Engineer: The target is a cupin type-2 domain-containing protein from the Microgenomates group: MFQKNFFKKGESREVIIEVIKKEGFAPLLFTDEPKYIYSLHQHPATKLLVCLEGSMEVEVNSEKFKFEAGDKLIIPGNTPHSAVVGDKGCIFFWSEKVI

The starting nanobody, numbered sequentially along the chain like the target, is: QVQLVESGGGLVQAGDSLRLSCAASGRDFRNYYQGWFRQALGKEREFVAVISLRVDWTYYTDSVKGRFTISRDNAKNTVYLQMNSLKPEDTAVYYCARWWPGRALDDVSPGEDDYWGQGTQVTVSS

A model of the two together, with the target as the first chain:
């Protein structure tokens, strides 16, 4: 499930982390260089992603999303996905379901 | 098998500059990123800055943007952190590290494939 602009501009990382935790996930911080490719893969666990800076083009079940700062994306377990990091890199939370 | 050796730490006054160096030796065909973390007394280690070893790309934590500059010299296999306008809150042990895509910056678990230096102390008095 992709939610454009779920967080408002300038929202603090502390607030974002608290929202992620309240949804039952444990956030981990990632940074990646421009144009890095996460090849097509899947995993059993549901993941929650929040973009903090930059962008990625994310493909989930053959549907493409422009994942930008403030956006939230939930990738259900066992769902094929891939990503290409945007031209300015990407800073994002990648979160695993705790429960 | 990569070894990272930091140098350039020291005691300075607020407003001063320091330049940290991190020389890498050995072979490494996997890691994409080299950067700096810091750990102040009684606090968790935190990310400071990263440079890509492959492309022209850097990223900085918000508290150092505009003051710190990370750079690399590939001929010397060395990454630098130029720290300008130092503040007392920059006081910490600074660690150099190398890591790969898909390695979380705030993961405290030991990574068998990432490499860390021994650290260099930076102390900024007011």
């Amino acid at each position: 499930m992709f939610q454009k602009n779920f967080f408002k501009k300038g929202e603090s990382r502390e607030v974002i982390i608290e929202v992620i935790k309240k949804e039952g996930f444990a956030p981990l911080l990632f940074t990646d260089e421009p144009k890095y490719i996460y090849s097509l893969h899947q995993h059993p666990a549901t993941k929650l992603l929040v973009c903090l800076e930059g962008s990625m083009e994310v493909e989930v079940n053959s549907e493409k999303f422009k994942f930008e700062a403030g956006d939230k994306l939930i990738i259900p377990g066992n769902t094929p996905h891939s990503a290409v990091v945007g031209d300015k890199g990407c800073i994002f939370f990648w979160s695993e379901k705790v429960i | 098998q990569v070894q990272l050796v930091e140098s350039g730490g020291g005691l300075v006054q607020a407003g001063d500059s320091l330049r940290l160096s991190c020389a890498a030796s050995g072979r490494d065909f996997r890691n994409y990123y080299q950067g700096w973390f810091r750990q102040a007394l009684g606090k968790e280690r935190e990310f400071v800055a990263v440079i890509s070893l492959r492309v022209d790309w850097t990223y900085y934590t918000d508290s150092v943007k505009g003051r710190f500059t990370i750079s690399r010299d590939n001929a010397k296999n060395t990454v630098y952190l130029q720290m300008n306008s130092l503040k007392p809150e920059d006081t910490a042990v600074y660690y150099c590290a190398r890591w790969w895509p898909g390695r979380a910056l705030d993961d405290v678990s030991p990574g068998e494939d990432d490499y860390w230096g021994q650290g260099t102390q930076v102390t900024v008095s007011s």

Analyst: All structures and effects here come from computational predictions, not from measurements.

Engineer: The binder's L105, in CDR3, makes a backbone-to-backbone hydrogen bond with target L29 and rests against L29 and T31. What does L105F do?

Analyst: It is predicted to destabilize the complex severely. The model cannot place the binder reliably, so there are no new contacts to read. A rigid aromatic ring may be too bulky where the two backbones come so close.

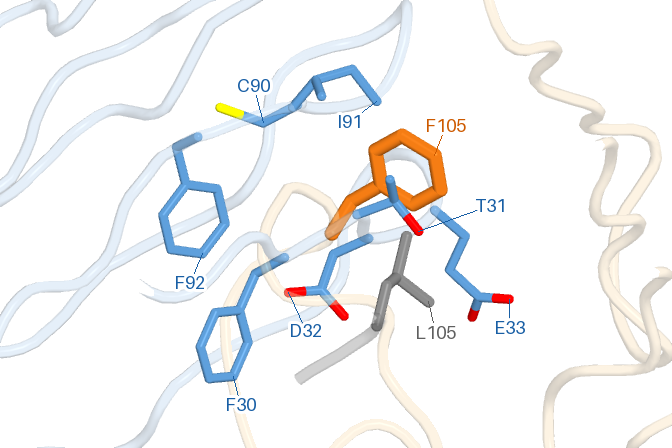
L105F is overlaid on the earlier design's pose near target F30, T31 and I91, with the old side chain gray, the new one orange and target residues blue. Only one of the repeated predictions is pictured each time, with dashes for its possible hydrogen bonds; a bond that most other predictions lack is treated as absent in the text.

Engineer: What about A104P together with L105Y? The binder's A104 lies against target L28 and F30, next to the leucine.

Analyst: That design is predicted to bind far worse, again without a dependable arrangement. Tyrosine may crowd the site as phenylalanine seems to, and proline restricts the backbone, but their effects cannot be separated.

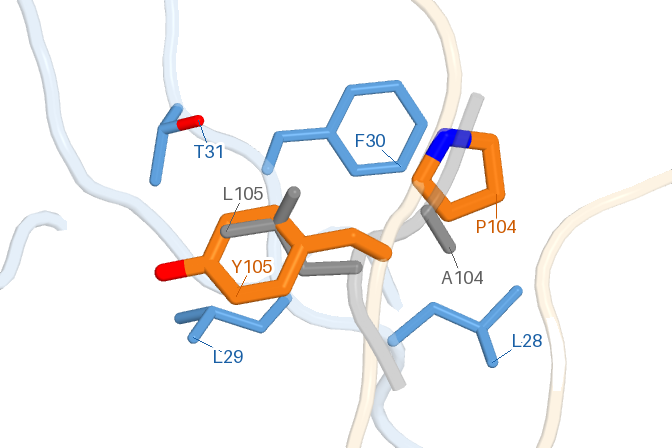
A104P and L105Y are shown with target L28, L29, F30 and T31.

Engineer: Also in CDR3, R103 only grazes target F30. How does R103G fare?

Analyst: Predicted binding is much worse, and the binder's position becomes uncertain. So faint a contact doesn't explain the loss. Arginine may help shape the loop, which glycine would loosen.

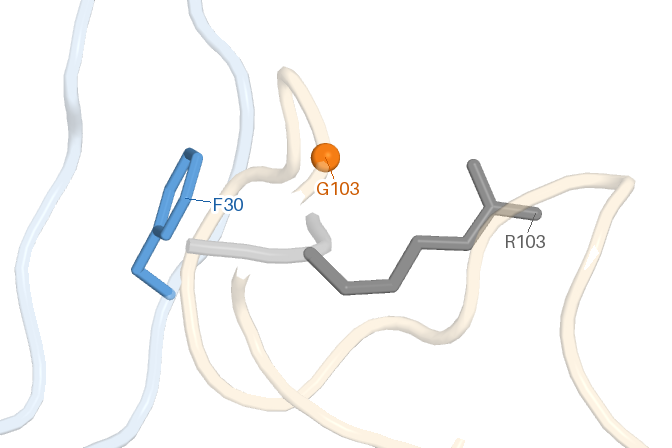
R103G is overlaid on the earlier pose beside target F30.

Engineer: In CDR2, R54 forms a salt bridge with target E33, while Y59 hydrogen-bonds to target R13 and E53 and leans on E53 and I91. What happens with R54I plus Y59L?

Analyst: The pair is predicted to destabilize the complex greatly, leaving no trustworthy structure. Both replacements are hydrocarbon side chains that cannot make those polar interactions. That is a plausible cause, though I can't divide it between the edits.

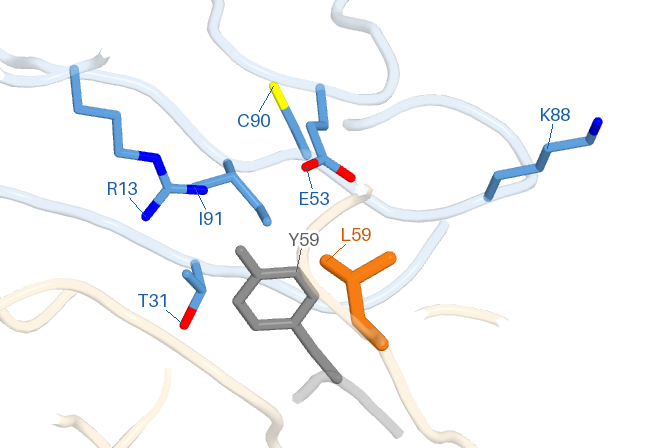
Y59L, one of the paired edits, is shown with target R13, T31, E53 and I91.

Engineer: The binder's S52 hydrogen-bonds to the same target E33 that R54 pairs with. Suppose we combine S52Q and R54N?

Analyst: The design is predicted to bind much worse, with no clear docking. Both amides can donate hydrogen bonds, but glutamine is longer than serine, and asparagine lacks arginine's reach and charge. Either change could spoil the fit around E33.

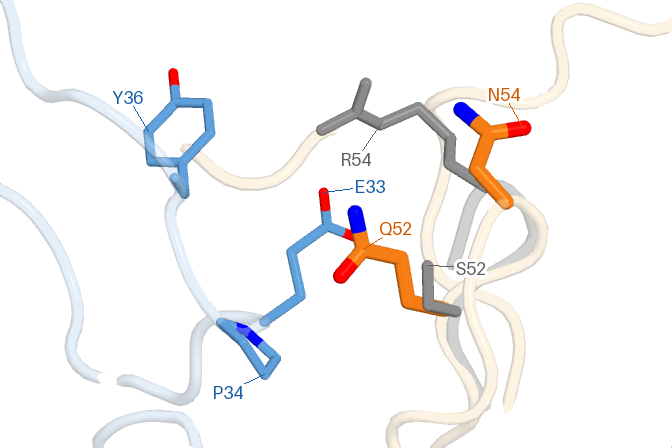
S52Q and R54N are overlaid on the earlier pose near target E33, P34 and Y36.

Engineer: Back at R103, with its glancing contact on target F30, what does R103E give?

Analyst: A large predicted destabilization, and the binder has no settled placement. A long polar side chain is evidently not enough. Since glycine also does badly, the loss of arginine may matter more than the added negative charge.

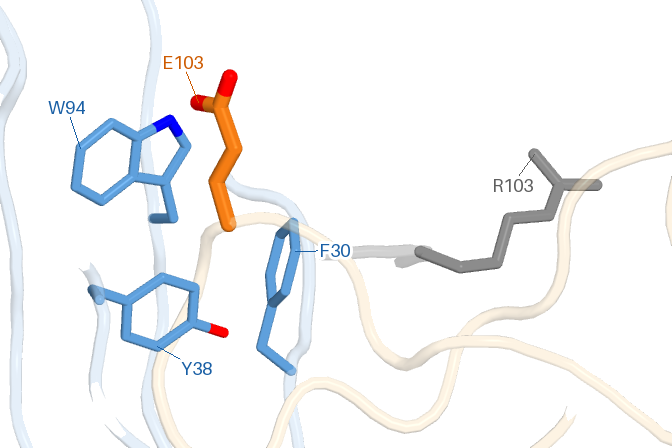
R103E is overlaid on the earlier pose near target F30, Y38 and W94.

Engineer: In CDR1, Y33 hydrogen-bonds to target D32 and to the backbone of E33, and also rests on E33. What is the effect of Y33F?

Analyst: It is predicted to bind worse. The ring still sits against target D32 and E33, but the hydrogen bonds disappear with the hydroxyl. The binder's G102 gains a backbone hydrogen bond to D32, while its Y32 loses contact with target Y36. The hydroxyl appears to be worth more than this rearrangement returns.

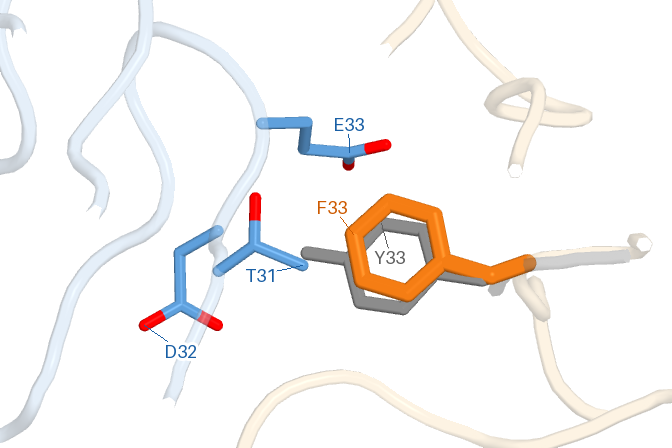
Y33F is shown with target T31, D32 and E33.

Engineer: And L105I, replacing the leucine that lies against target L29 and T31 and pairs with the L29 backbone?

Analyst: This edit is predicted to stabilize the complex, making it the best design so far. I105 keeps the backbone bond and the contact with L29 but no longer touches T31. The binder's Y32 also leaves target Y36, and D106 stops resting against L29, so added contact isn't the explanation. Isoleucine branches close to the backbone and favors an extended conformation, which may suit pairing with the target's strand better than leucine or the aromatic rings do.

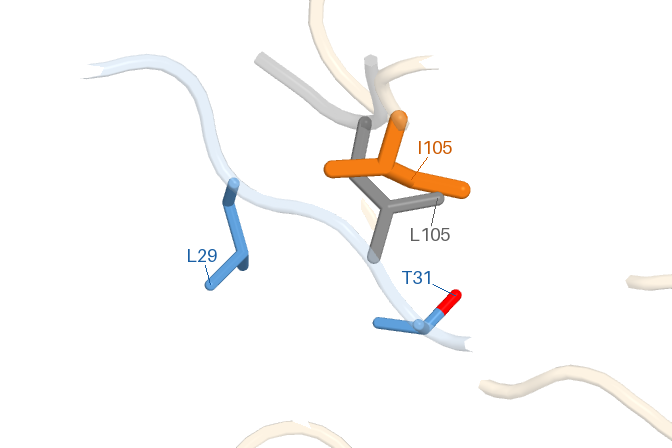
L105I is shown with target L29 and T31.

Engineer: We carry I105 forward. Its neighbor D106 touches target L28 and hydrogen-bonds to the backbone of L29. What about D106Q?

Analyst: Predicted binding falls sharply, and no reliable complex emerges. Glutamine is both longer and uncharged. One possibility is that a carboxylate is needed here as a strong hydrogen-bond acceptor for the target's backbone.

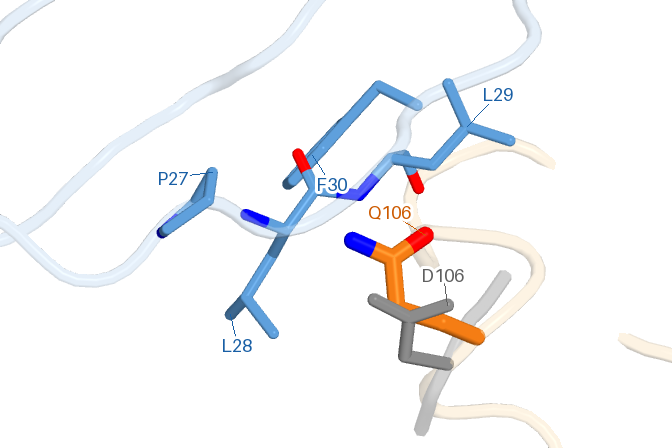
D106Q is overlaid on the earlier pose near target P27, L28, L29 and F30.

Engineer: In the best design so far, Y59 hydrogen-bonds to target R13 and contacts T31 and I91. What does Y59L do by itself?

Analyst: The design is predicted to bind worse. L59 retains only the contact with I91. Elsewhere, the binder's F37, F47 and W57 pick up target L29, I91 and G89 respectively, while W57 loses T31. That new packing apparently doesn't make up for losing a polar group at 59.

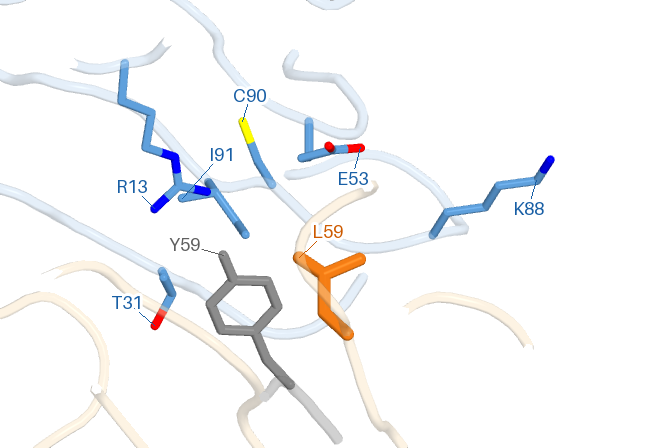
Y59L is shown with target R13, T31, E53 and I91.

Engineer: The binder's Y32, in CDR1, now has no lasting contact with the target. How does Y32P turn out?

Analyst: It is predicted to bind better and becomes the best design so far. P32 makes no lasting contact either, but the binder's Y33 gains a hydrogen bond to the backbone of target T31, and both R54 and P101 settle against target E33. The benefit seems indirect: proline may hold CDR1 in a shape that positions the contacting residues well.

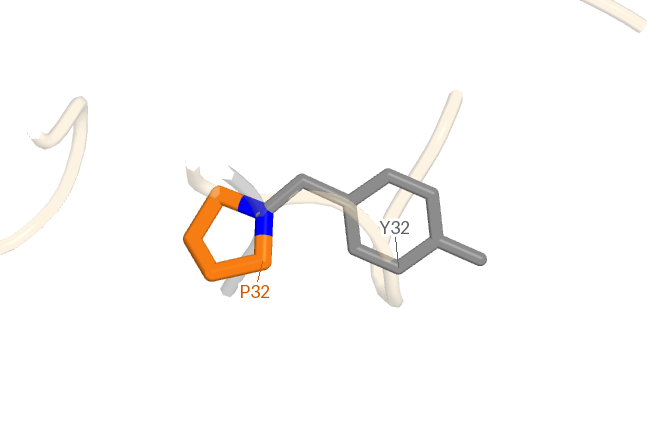
Y32P is shown with no target residue close enough to be drawn.

Engineer: With P32 kept, Y59 hydrogen-bonds to target R13 and E53 and touches T31, E53 and I91. What comes of Y59S?

Analyst: Predicted binding is essentially unchanged, so the tyrosine stays. S59 touches and hydrogen-bonds to target T31. The binder's D62 gains a salt bridge with R13, I105 reaches T31, and Y33 trades its bond to the T31 backbone for one to D32. Meanwhile W57 loses target I91 and its bond to the K88 backbone. Gains and losses seem to cancel, and serine, unlike leucine, still offers a hydroxyl.

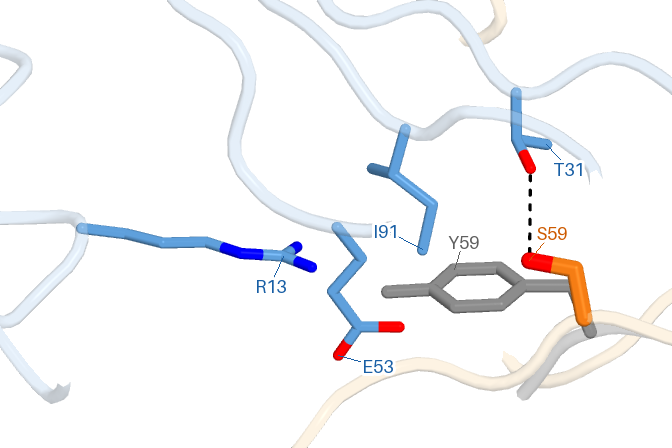
Y59S is shown with target R13, T31, E53 and I91.

Engineer: The binder's R103 now just brushes target L29 and F30. What does R103I do?

Analyst: It is predicted to destabilize the complex badly, and the docking is unresolved. A hydrophobic side chain is no substitute, any more than glycine or glutamate. Arginine may support the loop or supply a useful positive charge, but the contacts leave the reason open.

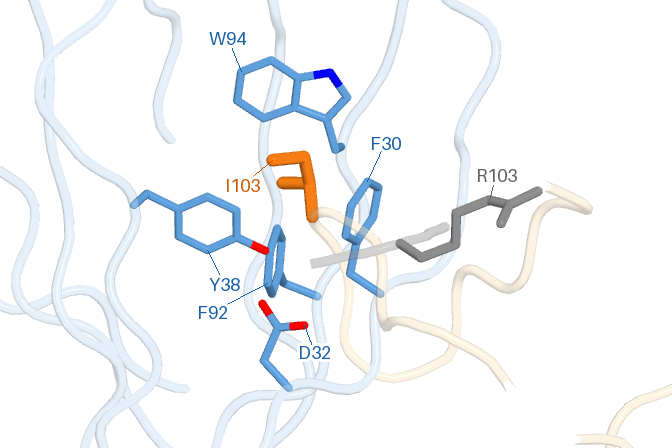
R103I is overlaid on the earlier pose near target F30, D32, Y38, F92 and W94.

Engineer: R54 lies along target E33 as well as forming the salt bridge. What about R54Y alone?

Analyst: That design is predicted to bind far worse, with the binder's placement in doubt. Tyrosine offers a ring and a hydroxyl but no positive charge. The isoleucine and asparagine in the earlier pairs lack it too, and this single edit suggests more directly that the charge pairing with E33 matters.

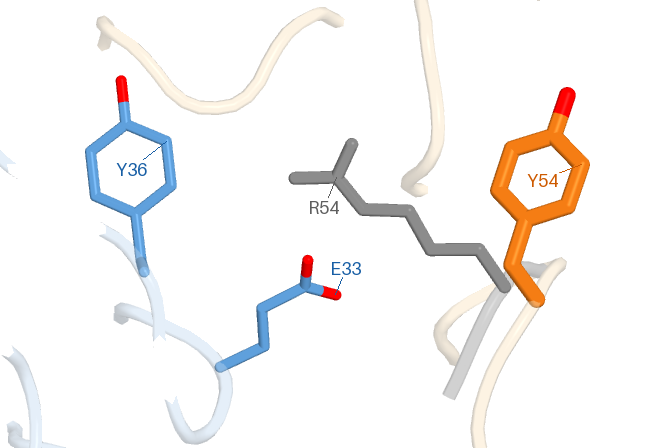
R54Y is overlaid on the earlier pose near target E33 and Y36.

Engineer: W57, in CDR2, covers target T31, D32, E33, P34 and I91 and hydrogen-bonds to the backbone of K88. What is predicted for W57N?

Analyst: The complex is predicted to be much less stable, and no convincing structure results. Asparagine can donate a hydrogen bond, but it probably cannot replace the broad indole surface spanning these two stretches of the target.

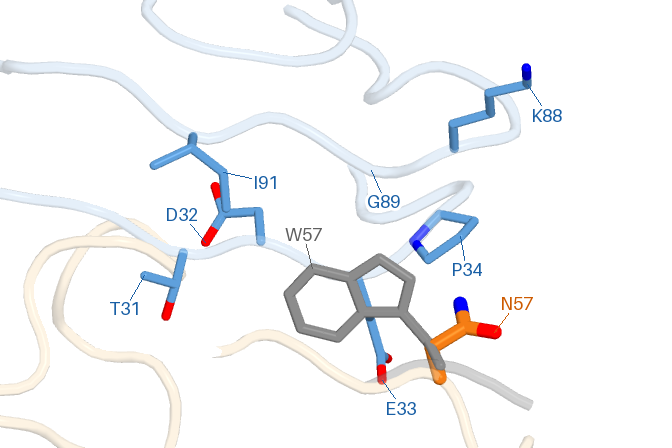
W57N is overlaid on the earlier pose near target T31, D32, E33, P34, K88 and I91.

Engineer: The binder's N31, in CDR1, has no persistent target contact, and D106 touches target L28 and bonds to the L29 backbone. How do N31R and D106E do together?

Analyst: They are predicted to stabilize the complex, and both go into the best design so far. R31 forms no persistent contact. E106 keeps the hydrogen bond and now rests against both L28 and L29. Glutamate has about the length of glutamine but retains the charge, which fits the idea that a carboxylate matters. Still, neither edit appears alone, so neither can take the credit.

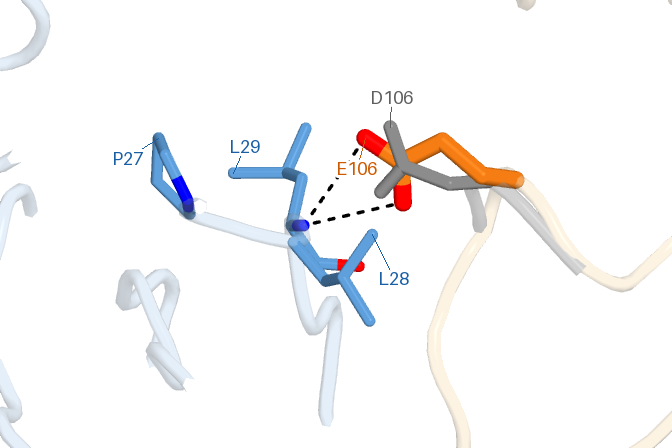
D106E, one of the paired edits, is shown with target P27, L28 and L29.

Engineer: The binder's Q34, also in CDR1, has no regular contact with the target. What does Q34M change?

Analyst: Predicted binding stays about level, and the edit isn't kept. M34 also stays clear of the target, so a side chain of similar length probably leaves the interface undisturbed.

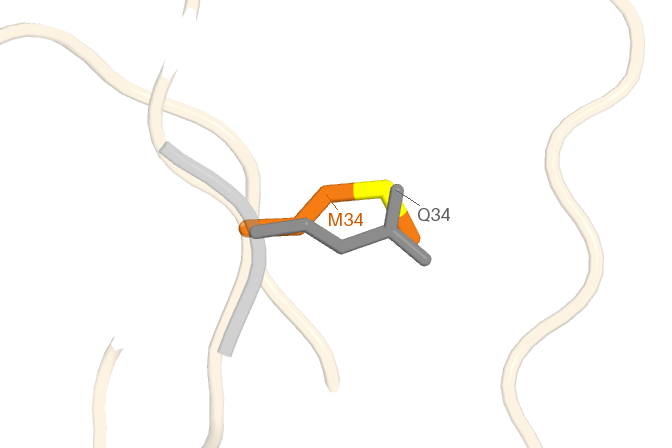
Q34M is shown with no target residue near enough to appear.

Engineer: What about A104Y, at the CDR3 alanine that sits against target L28 and F30?

Analyst: It is predicted to bind much worse. Y104 still touches both residues, but the binder's E106 loses its contact with target L28. The large ring may push the neighboring part of the loop out of place, although that modest change in contacts doesn't fully explain so large a drop.

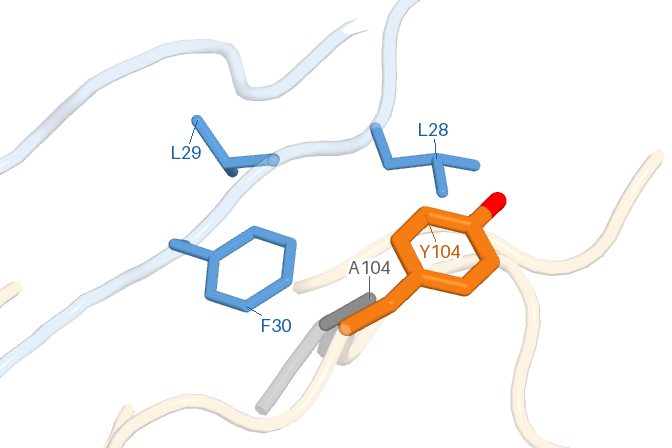
A104Y is shown with target L28, L29 and F30.

Engineer: And S52R, at the CDR2 serine that hydrogen-bonds to target E33?

Analyst: The prediction is a strong destabilization, with no credible placement of the binder. Arginine could pair with glutamate in principle, but the binder's Y33, R54, V55 and W57 already surround E33. There is probably room only for a small side chain, which would also fit the result for the pair containing S52Q.

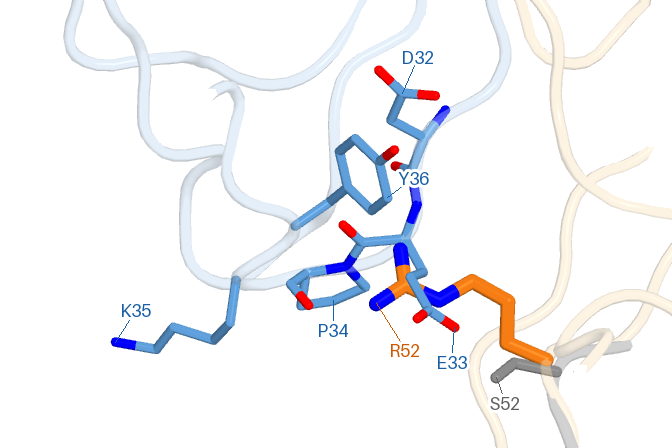
S52R is overlaid on the earlier pose near target D32, E33, P34, K35 and Y36.

Engineer: Which design is best overall?

Analyst: The one carrying N31R, Y32P, L105I and D106E. It is predicted to bind far better than the starting nanobody, and its modelled interface is confident. Its sequence is: QVQLVESGGGLVQAGDSLRLSCAASGRDFRRPYQGWFRQALGKEREFVAVISLRVDWTYYTDSVKGRFTISRDNAKNTVYLQMNSLKPEDTAVYYCARWWPGRAIEDVSPGEDDYWGQGTQVTVSS

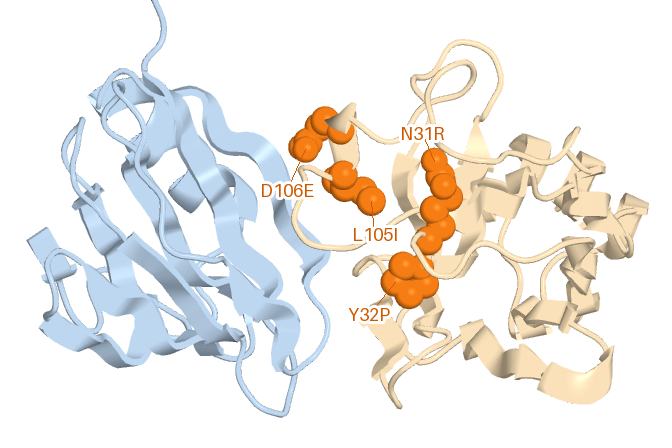
The whole final complex is shown with the target pale blue, the binder pale orange and the side chains that differ from the start as orange spheres.

Engineer: What does this target want from a binder?

Analyst: Around target E33, the predictions favor a small hydrogen-bond donor at binder position 52, a positively charged arginine at 54 and a tyrosine with its hydroxyl at 33. They also favor tryptophan at 57, reaching from target T31 through P34 across to K88 and I91. At 59, either tyrosine or serine serves.

Along the target strand from L28 to F30, they favor a small residue at binder position 104, isoleucine at 105 for the backbone pairing, and an acidic side chain at 106, where glutamate is supported only in combination with R31. Arginine at 103 is favored despite its slight contact, and proline at 32 appears to help indirectly.

The predictions argue against aromatic rings at 104 or 105, long side chains at 52, leucine at 59, and removing the charge at 54, 103 or 106, the hydroxyl at 33 or the large ring at 57.